# Fitting a nanobody to a Lactobacillus killer protein

How does a binder cover oily side chains without stranding the polar groups beside them? That is the problem at this site on the prophage maintenance system killer protein from Lactobacillus, where hydrophobic loop residues lie among charged and amide side chains. All structures and outcomes here come from computer prediction, and none has been checked by experiment.

Target, possibly one domain of the protein: MKYKYLTESDLIYINKAVLEYTGESQDVLQYPQGLSIVSEQPKMILFGHELYPNLWVKAAFILQKITKKHIFTDGNKRTAYVATKIFLKKNNYHLRLSKEAAIALILDVTTTDDSQEEMEKVADILKNNCQKCH

Starting nanobody: QVQLQESGGGSVQPGGSLTLSCAASGYNSDNRYIGWFRQAPGKENEGVAAILTKLGTITYADSVKGRFTISRDNAKDTVYLRMNSLKPEDTAIYYCASFRLTAGNVLSDVYWGQGTQVTVSS

A model of the two together, with the target as the first chain:
Amino acid sequence: MKYKYLTESDLIYINKAVLEYTGESQDVLQYPQGLSIVSEQPKMILFGHELYPNLWVKAAFILQKITKKHIFTDGNKRTAYVATKIFLKKNNYHLRLSKEAAIALILDVTTTDDSQEEMEKVADILKNNCQKCH
Amino acid sequence: QVQLQESGGGSVQPGGSLTLSCAASGYNSDNRYIGWFRQAPGKENEGVAAILTKLGTITYADSVKGRFTISRDNAKDTVYLRMNSLKPEDTAIYYCASFRLTAGNVLSDVYWGQGTQVTVSS
């Protein structure tokens, strides 16, 4: 595979970690089907093309969908941000945002449309704020 | 049972435009697409465009990218394919389809419309 991806278990673990929750995994999910969407869609191909054709669009999809689709009963914003950082780190990029810039990014994602155009704008922000690890 | 009804096919000259409609009923989920496939005489069925119904992700085949636009009207449960700059090679029967895309890029739980003819000839 060209990229390393987050699993459903990774996403649940991240959510539990940001909430400091130790209970059962099903207790944290509001929209379980969204979990499989976030883990599988970044690697899907339809009509000969990747649905999300580069690392940055894949990361933007993860950030946008966890933030806005209420996958978890709580902690969706923090989970979305941490999941995005881990996804990029698994693919040799360190996301370099200050705490204030990270908050501003999440606020922008939550207050704008779920359009493809908006996803591409988020992808550019992520790309411009990453450094290659090595 | 899922029902899909296409309309809007017809004949146009090269460079012309048509809009296809697909009325769909009874389903909407995060992993279900509605899209268009086409089959020209003597050729394999090929995908044209699809939209992931709840999440809105859109994809196009290379042969139509930039010329065709897929959209969805949630209030009417209708998906549209606006076809601009039509070429003779776009001549085919166009089928609306509803399907899931699962692990390994497998189309599953597929429902097909009856098809509508698009003919582009000079």
């Amino acid at each position: 595979m060209k990229y390393k991806y987050l699993t459903e278990s990774d996403l649940i673990y991240i959510n539990k970690a940001v909430l400091e929750y130790t209970g059962e995994s099903q207790d944290v999910l509001q929209y379980p089907q969204g979990l499989s969407i976030v883990s599988e869609q970044p690697k899907m191909i339809l009509f000969g093309h990747e649905l999300y054709p580069n690392l940055w669009v894949k990361a933007a999809f993860i950030l946008q969908k966890i933030t806005k689709k209420h996958i978890f009963t709580d902690g969706n914003k923090r989970t979305a941000y941490v999941a995005t950082k881990i996804f990029l780190k698994k693919n040799n990029y360190h996301l370099r945002l200050s705490k204030e810039a990270a908050i501003a990014l999440i606020l922008d994602v939550t207050t704008t449309d779920d359009s493809q155009e908006e996803m591409e704008k988020v992808a550019d922000i992520l790309k411009n704020n990453c450094q290659k690890c090595h | 049972q899922v029902q899909l009804q296409e309309s809007g096919g017809g004949s146009v000259q090269p460079g012309g435009s048509l809009t296809l409609s697909c009325a769909a009923s009874g389903y909407n989920s995060d992993n279900r697409y509605i899209g268009w496939f086409r089959q020209a005489p003597g050729k394999e069925n090929e995908g044209v465009a699809a939209i992931l119904t709840k999440l809105g992700t859109i994809t196009y085949a290379d042969s139509v990218k930039g010329r065709f636009t897929i959209s969805r009207d949630n209030a009417k449960d209708t998906v549209y394919l606006r076809m601009n700059s039509l070429k003779p090679e776009d001549t085919a029967i166009y089928y609306c389809a509803s399907f899931r895309l699962t692990a390994g890029n497998v189309l599953s739980d597929v429902y097909w419309g009856q098809g509508t003819q698009v003919t582009v000839s000079s």

Numbering runs sequentially along each chain, with no antibody scheme. Each round changes the working design, the best binder so far.

## Round 1: Tyr33Phe

Problem: Binder Tyr33, in CDR1, hydrogen-bonds to target Gln41 and packs against Leu46. What is the net effect of removing its hydroxyl?

Solution: A large predicted gain in binding, so Phe33 is kept. It contacts target Leu46 and Leu51, while binder Asp30 gains a backbone hydrogen bond to Gln41, a salt bridge to Lys65 and packing against Lys69. A plain ring probably suits the leucines and lets CDR1 settle differently.

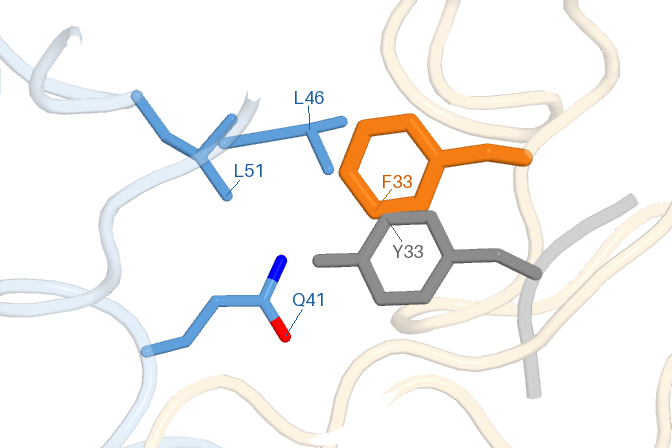
Tyr33Phe near target Gln41, Leu46 and Leu51, with the old side chain gray, the new one orange and target residues blue. The close-ups each come from a single predicted structure, whose polar contacts are dashed; the discussion ignores those that don't recur across predictions.

## Round 2: Ala103Val + Asn105Gly

Problem: In CDR3, Ala103 rests on target Glu40, and Asn105 packs against target Ile45 and hydrogen-bonds to its backbone. Would changing both make binding suffer?

Solution: Yes, predicted binding suffers. Val103 adds contact with target Lys43, but Gly105 only grazes Ile45. The lost hydrogen bond may matter, though the two changes cannot be separated.

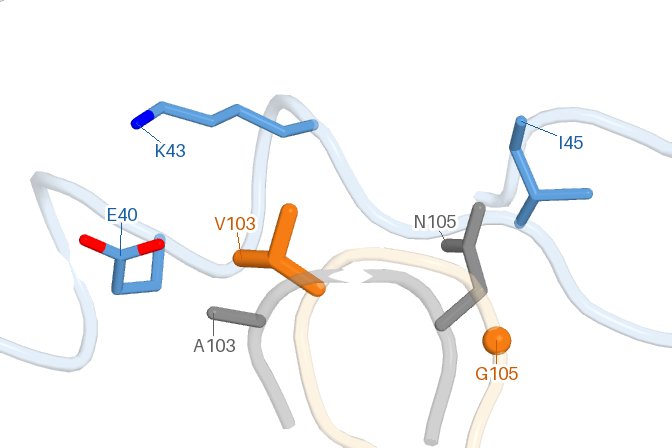
Ala103Val + Asn105Gly near target Glu40, Lys43 and Ile45, with the old binder overlaid on the new pose.

## Round 3: Phe33Trp

Problem: Binder Phe33 lies against target Leu46 and Leu51. Does tryptophan make a stronger or weaker binder?

Solution: Weaker, by prediction. Trp33 reaches the same leucines, but binder Asp30 loses its Ile37 packing, Gln41 hydrogen bond and Lys65 salt bridge. The bulkier ring seems to displace CDR1.

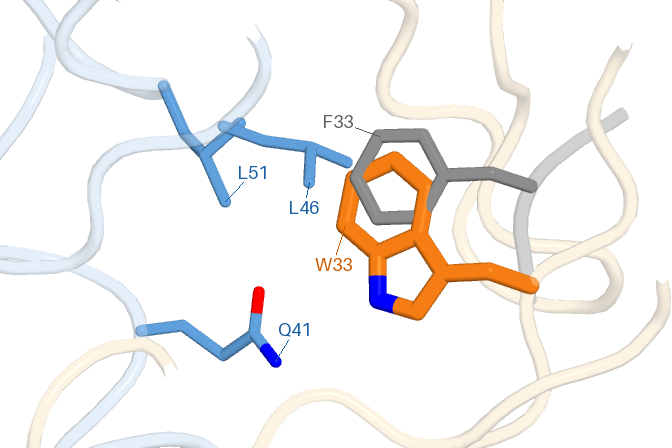
Phe33Trp near target Gln41, Leu46 and Leu51.

## Round 4: Gly104Val

Problem: Gly104, in CDR3, has no lasting contact with the target. Would a valine variant bind better or worse?

Solution: Worse; predicted binding drops. Val104 packs on target Ile45 and binder Thr57 gains Leu51, so the contacts do not explain the loss. The loop may need backbone angles that glycine adopts more easily.

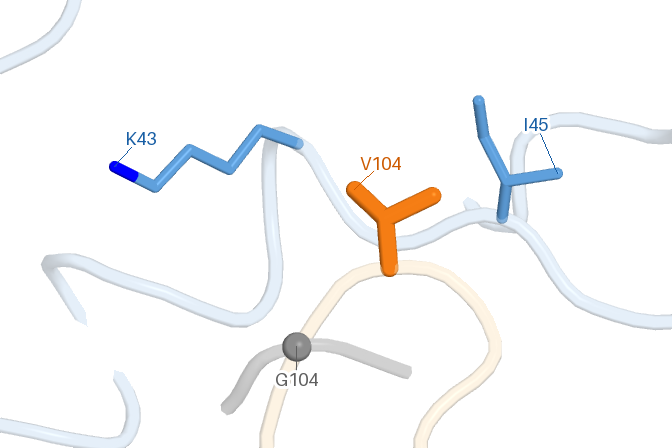
Gly104Val near target Lys43 and Ile45.

## Round 5: Asp30Ile + Leu55Gly

Problem: Binder Asp30 forms salt bridges with target Lys65 and Lys69, touches Ile37 and makes a backbone hydrogen bond to Gln41. Leu55, in CDR2, packs against target Tyr52, Asp114, Ser115 and Met119 and bonds backbone to backbone with Gln116. What is the net effect of replacing both?

Solution: A net loss in predicted binding. Ile30 retains only Ile37, and Gly55 merely brushes target residues 114 to 116. Binder Asn31 and Thr57 find new hydrogen bonds, apparently too little compensation. Either change could be responsible.

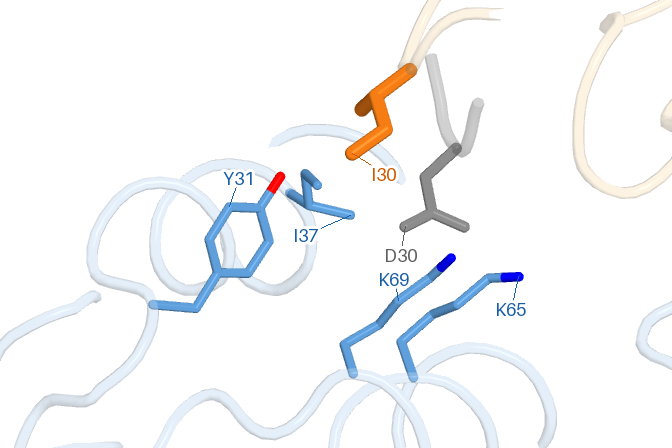
Asp30Ile near target Tyr31, Ile37, Lys65 and Lys69.

## Round 6: Leu55Pro

Problem: Binder Leu55 supplies both packing around target Met119 and the backbone bond to Gln116. Would binding suffer with proline there?

Solution: Yes, it is predicted to suffer. Pro55 packs only on target Asp114 and Met119, the Gln116 bond disappears, and binder Asp30 sheds several contacts. Proline's constrained backbone, which lacks an amide hydrogen, probably pairs poorly with this target loop.

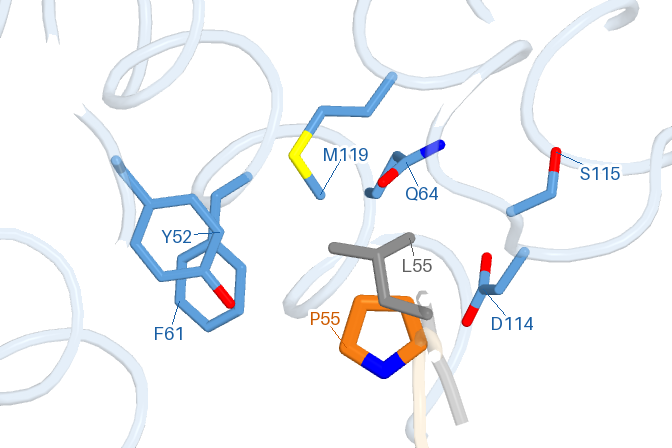
Leu55Pro near target Tyr52, Asp114, Ser115 and Met119.

## Round 7: Asp30Ile

Problem: Binder Asp30 engages target Ile37, Gln41, Lys65 and Lys69. With isoleucine there and nothing else changed, is the binder stronger or weaker?

Solution: Weaker in the model. Ile30 packs against target Ile37 and Lys69, without the salt bridges or the Gln41 bond. Hydrocarbon appears a poor substitute for a polar group beside these lysines.

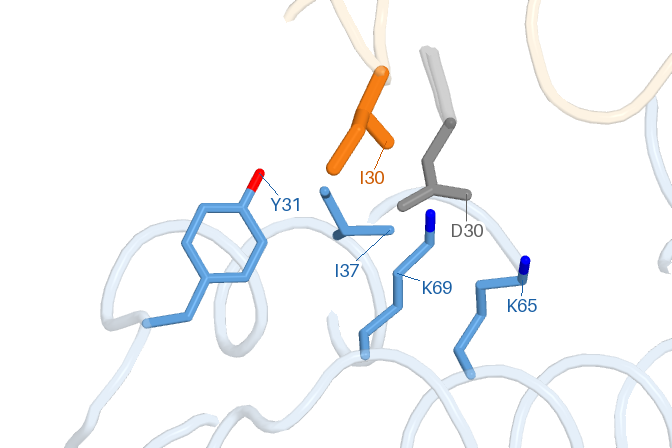
Asp30Ile near target Tyr31, Ile37, Lys65 and Lys69.

## Round 8: Thr57Ile

Problem: In the working design, CDR2's Thr57 hydrogen-bonds to target Gln116. Is an isoleucine variant worth ordering?

Solution: Predicted binding improves, and Ile57 joins the working design. It trades the hydrogen bond for packing against target Tyr52 and Met119. Covering those largely nonpolar side chains is probably worth more than a bond that water can also supply.

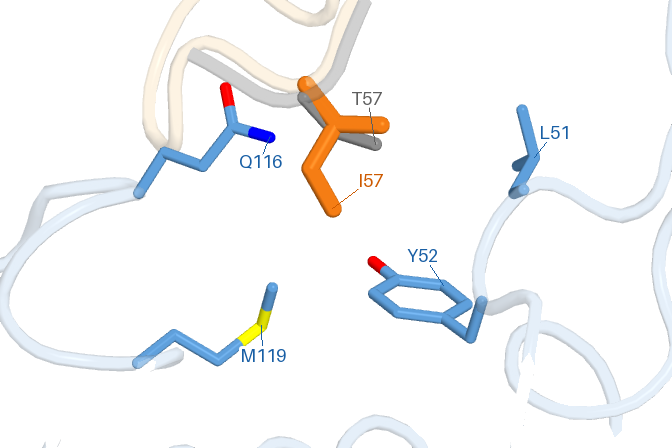
Thr57Ile near target Leu51, Tyr52, Gln116 and Met119.

## Round 9: Gly104Val

Problem: Binder Gly104 still makes no consistent target contact. With Ile57 in place, what is the net effect of valine?

Solution: A predicted loss. Val104 again meets target Ile45, but binder Ala103 leaves Glu40 and Asn105 loses its bond to Ile45's backbone. This fits the idea that glycine helps the loop position its neighbors.

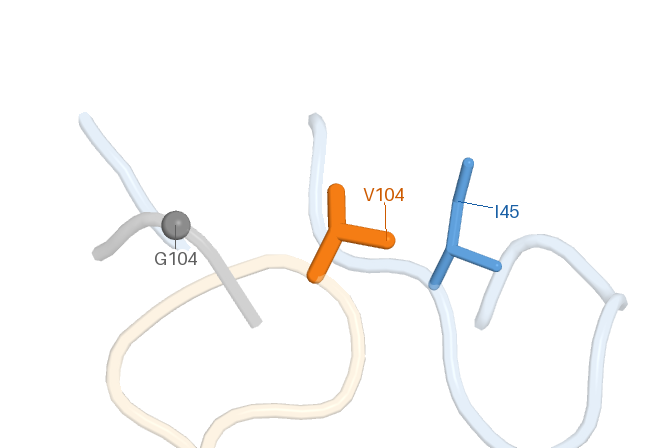
Gly104Val near target Ile45, with the old binder overlaid on the new pose.

## Round 10: Ala103Gly

Problem: Binder Ala103 packs against target Glu40. Would deleting its methyl group hurt binding?

Solution: Yes, computed binding falls. Gly103 hardly reaches Glu40. Binder Gly104 gains a backbone bond to target Ile45, but Leu55 loses its Gln116 bond and Met119 packing. A small side chain here may steady the whole pose.

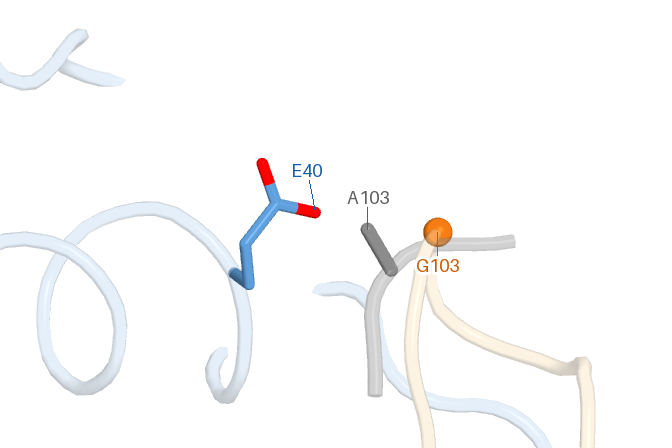
Ala103Gly beside target Glu40.

## Round 11: Asp30Asn + Leu101Tyr

Problem: Binder Asp30 pairs with target Lys65 and Lys69 and also contacts Ile37 and Gln41. Leu101, in CDR3, packs against target Met44 and Leu46. Is the double variant stronger or weaker?

Solution: Much weaker, by prediction. Asn30 holds no stable contact, and Tyr101 keeps only Met44. Lost charge pairing and lost Leu46 packing could both contribute, and their shares are unknown.

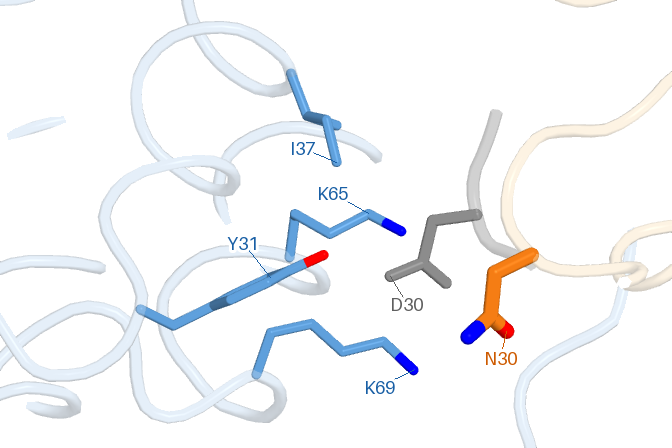
Asp30Asn near target Tyr31, Ile37, Lys65 and Lys69.

## Round 12: Asn31Asp

Problem: Asn31, in CDR1, rests against target Ile37. Would an aspartate variant bind better or worse?

Solution: Neither; predicted binding is about the same, and Asn31 stays. The similarly shaped Asp31 keeps the Ile37 contact, and its charge apparently finds no partner.

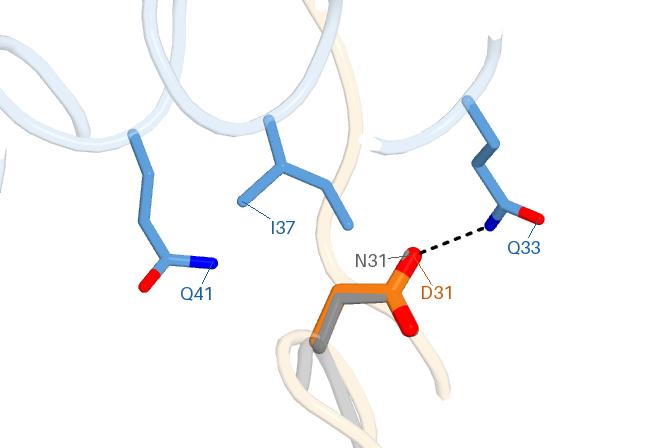
Asn31Asp near target Gln33, Ile37 and Gln41.

## Round 13: Thr102Met

Problem: Thr102, in CDR3, only skims target Met44. What is the net effect of a longer side chain, methionine?

Solution: Essentially no predicted effect, so Thr102 stays. Met102 comes into no closer contact with Met44, suggesting that this position lies at the interface's edge.

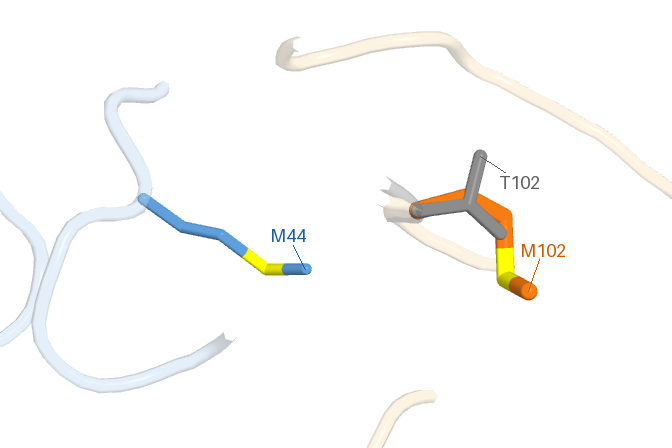
Thr102Met beside target Met44.

## Round 14: Lys54Pro + Leu55Ile

Problem: In CDR2, Lys54 sits near the like charge of target Lys69. Leu55 contacts target Tyr52, Asp114, Ser115 and Met119 and pairs with Gln116's backbone. Would changing both make binding suffer?

Solution: No, predicted binding improves, and both are kept. Pro54 makes no lasting contact, while Ile55 retains Ser115, Met119 and the Gln116 bond. Binder Asn31 now hydrogen-bonds to target Gln41, and Asp30 releases Gln41 and Lys65. Relief of charge repulsion is a plausible cause, but neither change is tested alone.

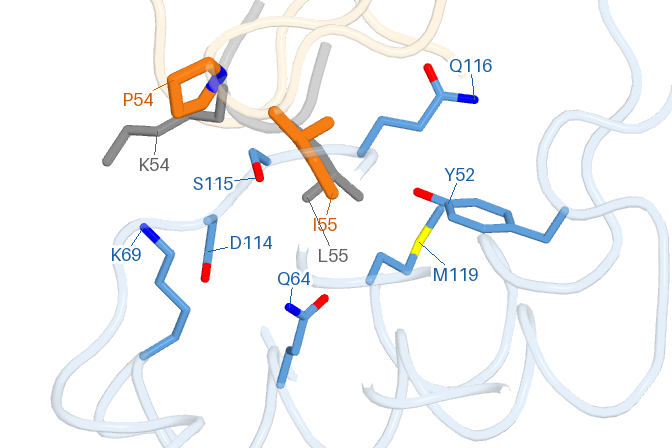
Lys54Pro + Leu55Ile near target Lys69, Ser115, Gln116 and Met119.

## Round 15: Ala103Ser

Problem: Binder Ala103 still lies against target Glu40. Does serine give a stronger or weaker binder?

Solution: Neither; the two are about on par in the prediction, and Ala103 stays. Ser103 preserves the Glu40 packing, and its hydroxyl seems to add little.

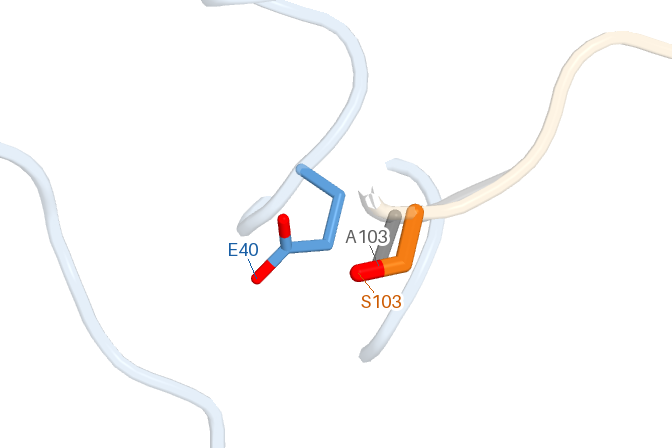
Ala103Ser beside target Glu40.

## Round 16: Asp30Asn

Problem: Binder Asp30 now makes just its salt bridge to target Lys69. Would an asparagine variant bind better or worse?

Solution: Predicted binding is about the same, and Asp30 stays. Asn30 scarcely contacts Lys69, so this remaining bridge seems dispensable. That does not settle round 11, where Asp30 had more contacts to lose.

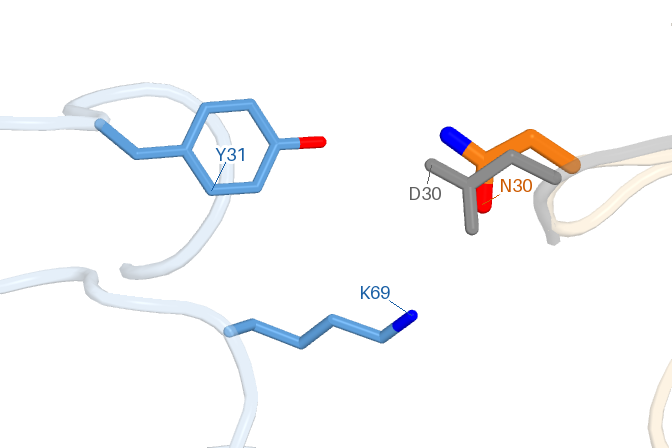
Asp30Asn near target Tyr31 and Lys69.

## The final design

The best design carries Tyr33Phe + Lys54Pro + Leu55Ile + Thr57Ile. It is predicted to bind far better than the starting nanobody, with a confidently modelled interface.

Final sequence: QVQLQESGGGSVQPGGSLTLSCAASGYNSDNRFIGWFRQAPGKENEGVAAILTPIGIITYADSVKGRFTISRDNAKDTVYLRMNSLKPEDTAIYYCASFRLTAGNVLSDVYWGQGTQVTVSS

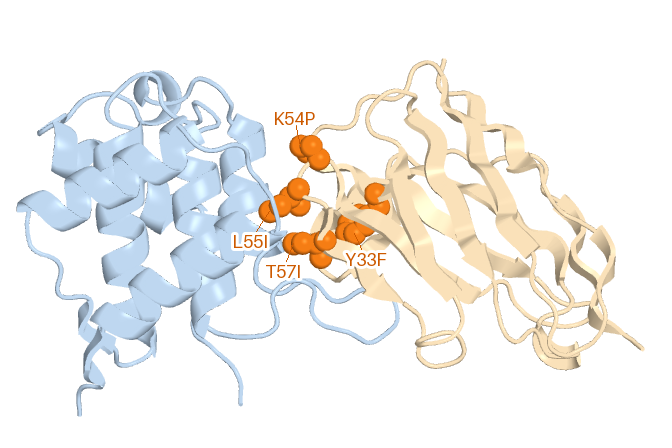
The final complex, with the target pale blue, the binder pale orange and side chains that differ from the start as orange spheres.

## What this target wants

The predictions favor close nonpolar packing over the target loop from Met44 to Tyr52. Binder Phe33 covers Leu46 and Leu51, where it does better than tyrosine or tryptophan. Binder Phe99 and Leu101 also meet Leu46, while framework Phe37 and Thr59, with CDR2's Ala50, meet target Phe47. Framework Asp62 hydrogen-bonds to target His49. Of these supporting residues only Leu101 is varied, and never alone.

In CDR2, the predictions favor isoleucine at 57 against target Tyr52 and Met119, and leucine or isoleucine at 55 with its backbone bond to Gln116 intact. Proline at 55 is best avoided, as are, less certainly, glycine there and a positive charge at 54.

In CDR3, they favor alanine or serine over glycine at 103, glycine over valine at 104 and, tentatively, Asn105 for its bond to target Ile45's backbone. Position 102 accepts threonine or methionine.

Finally, they favor a polar CDR1 edge near target Gln41 and Lys69. Binder position 31 tolerates asparagine or aspartate, as does position 30 in the final design, whereas isoleucine at 30 lowers predicted binding where it is tried.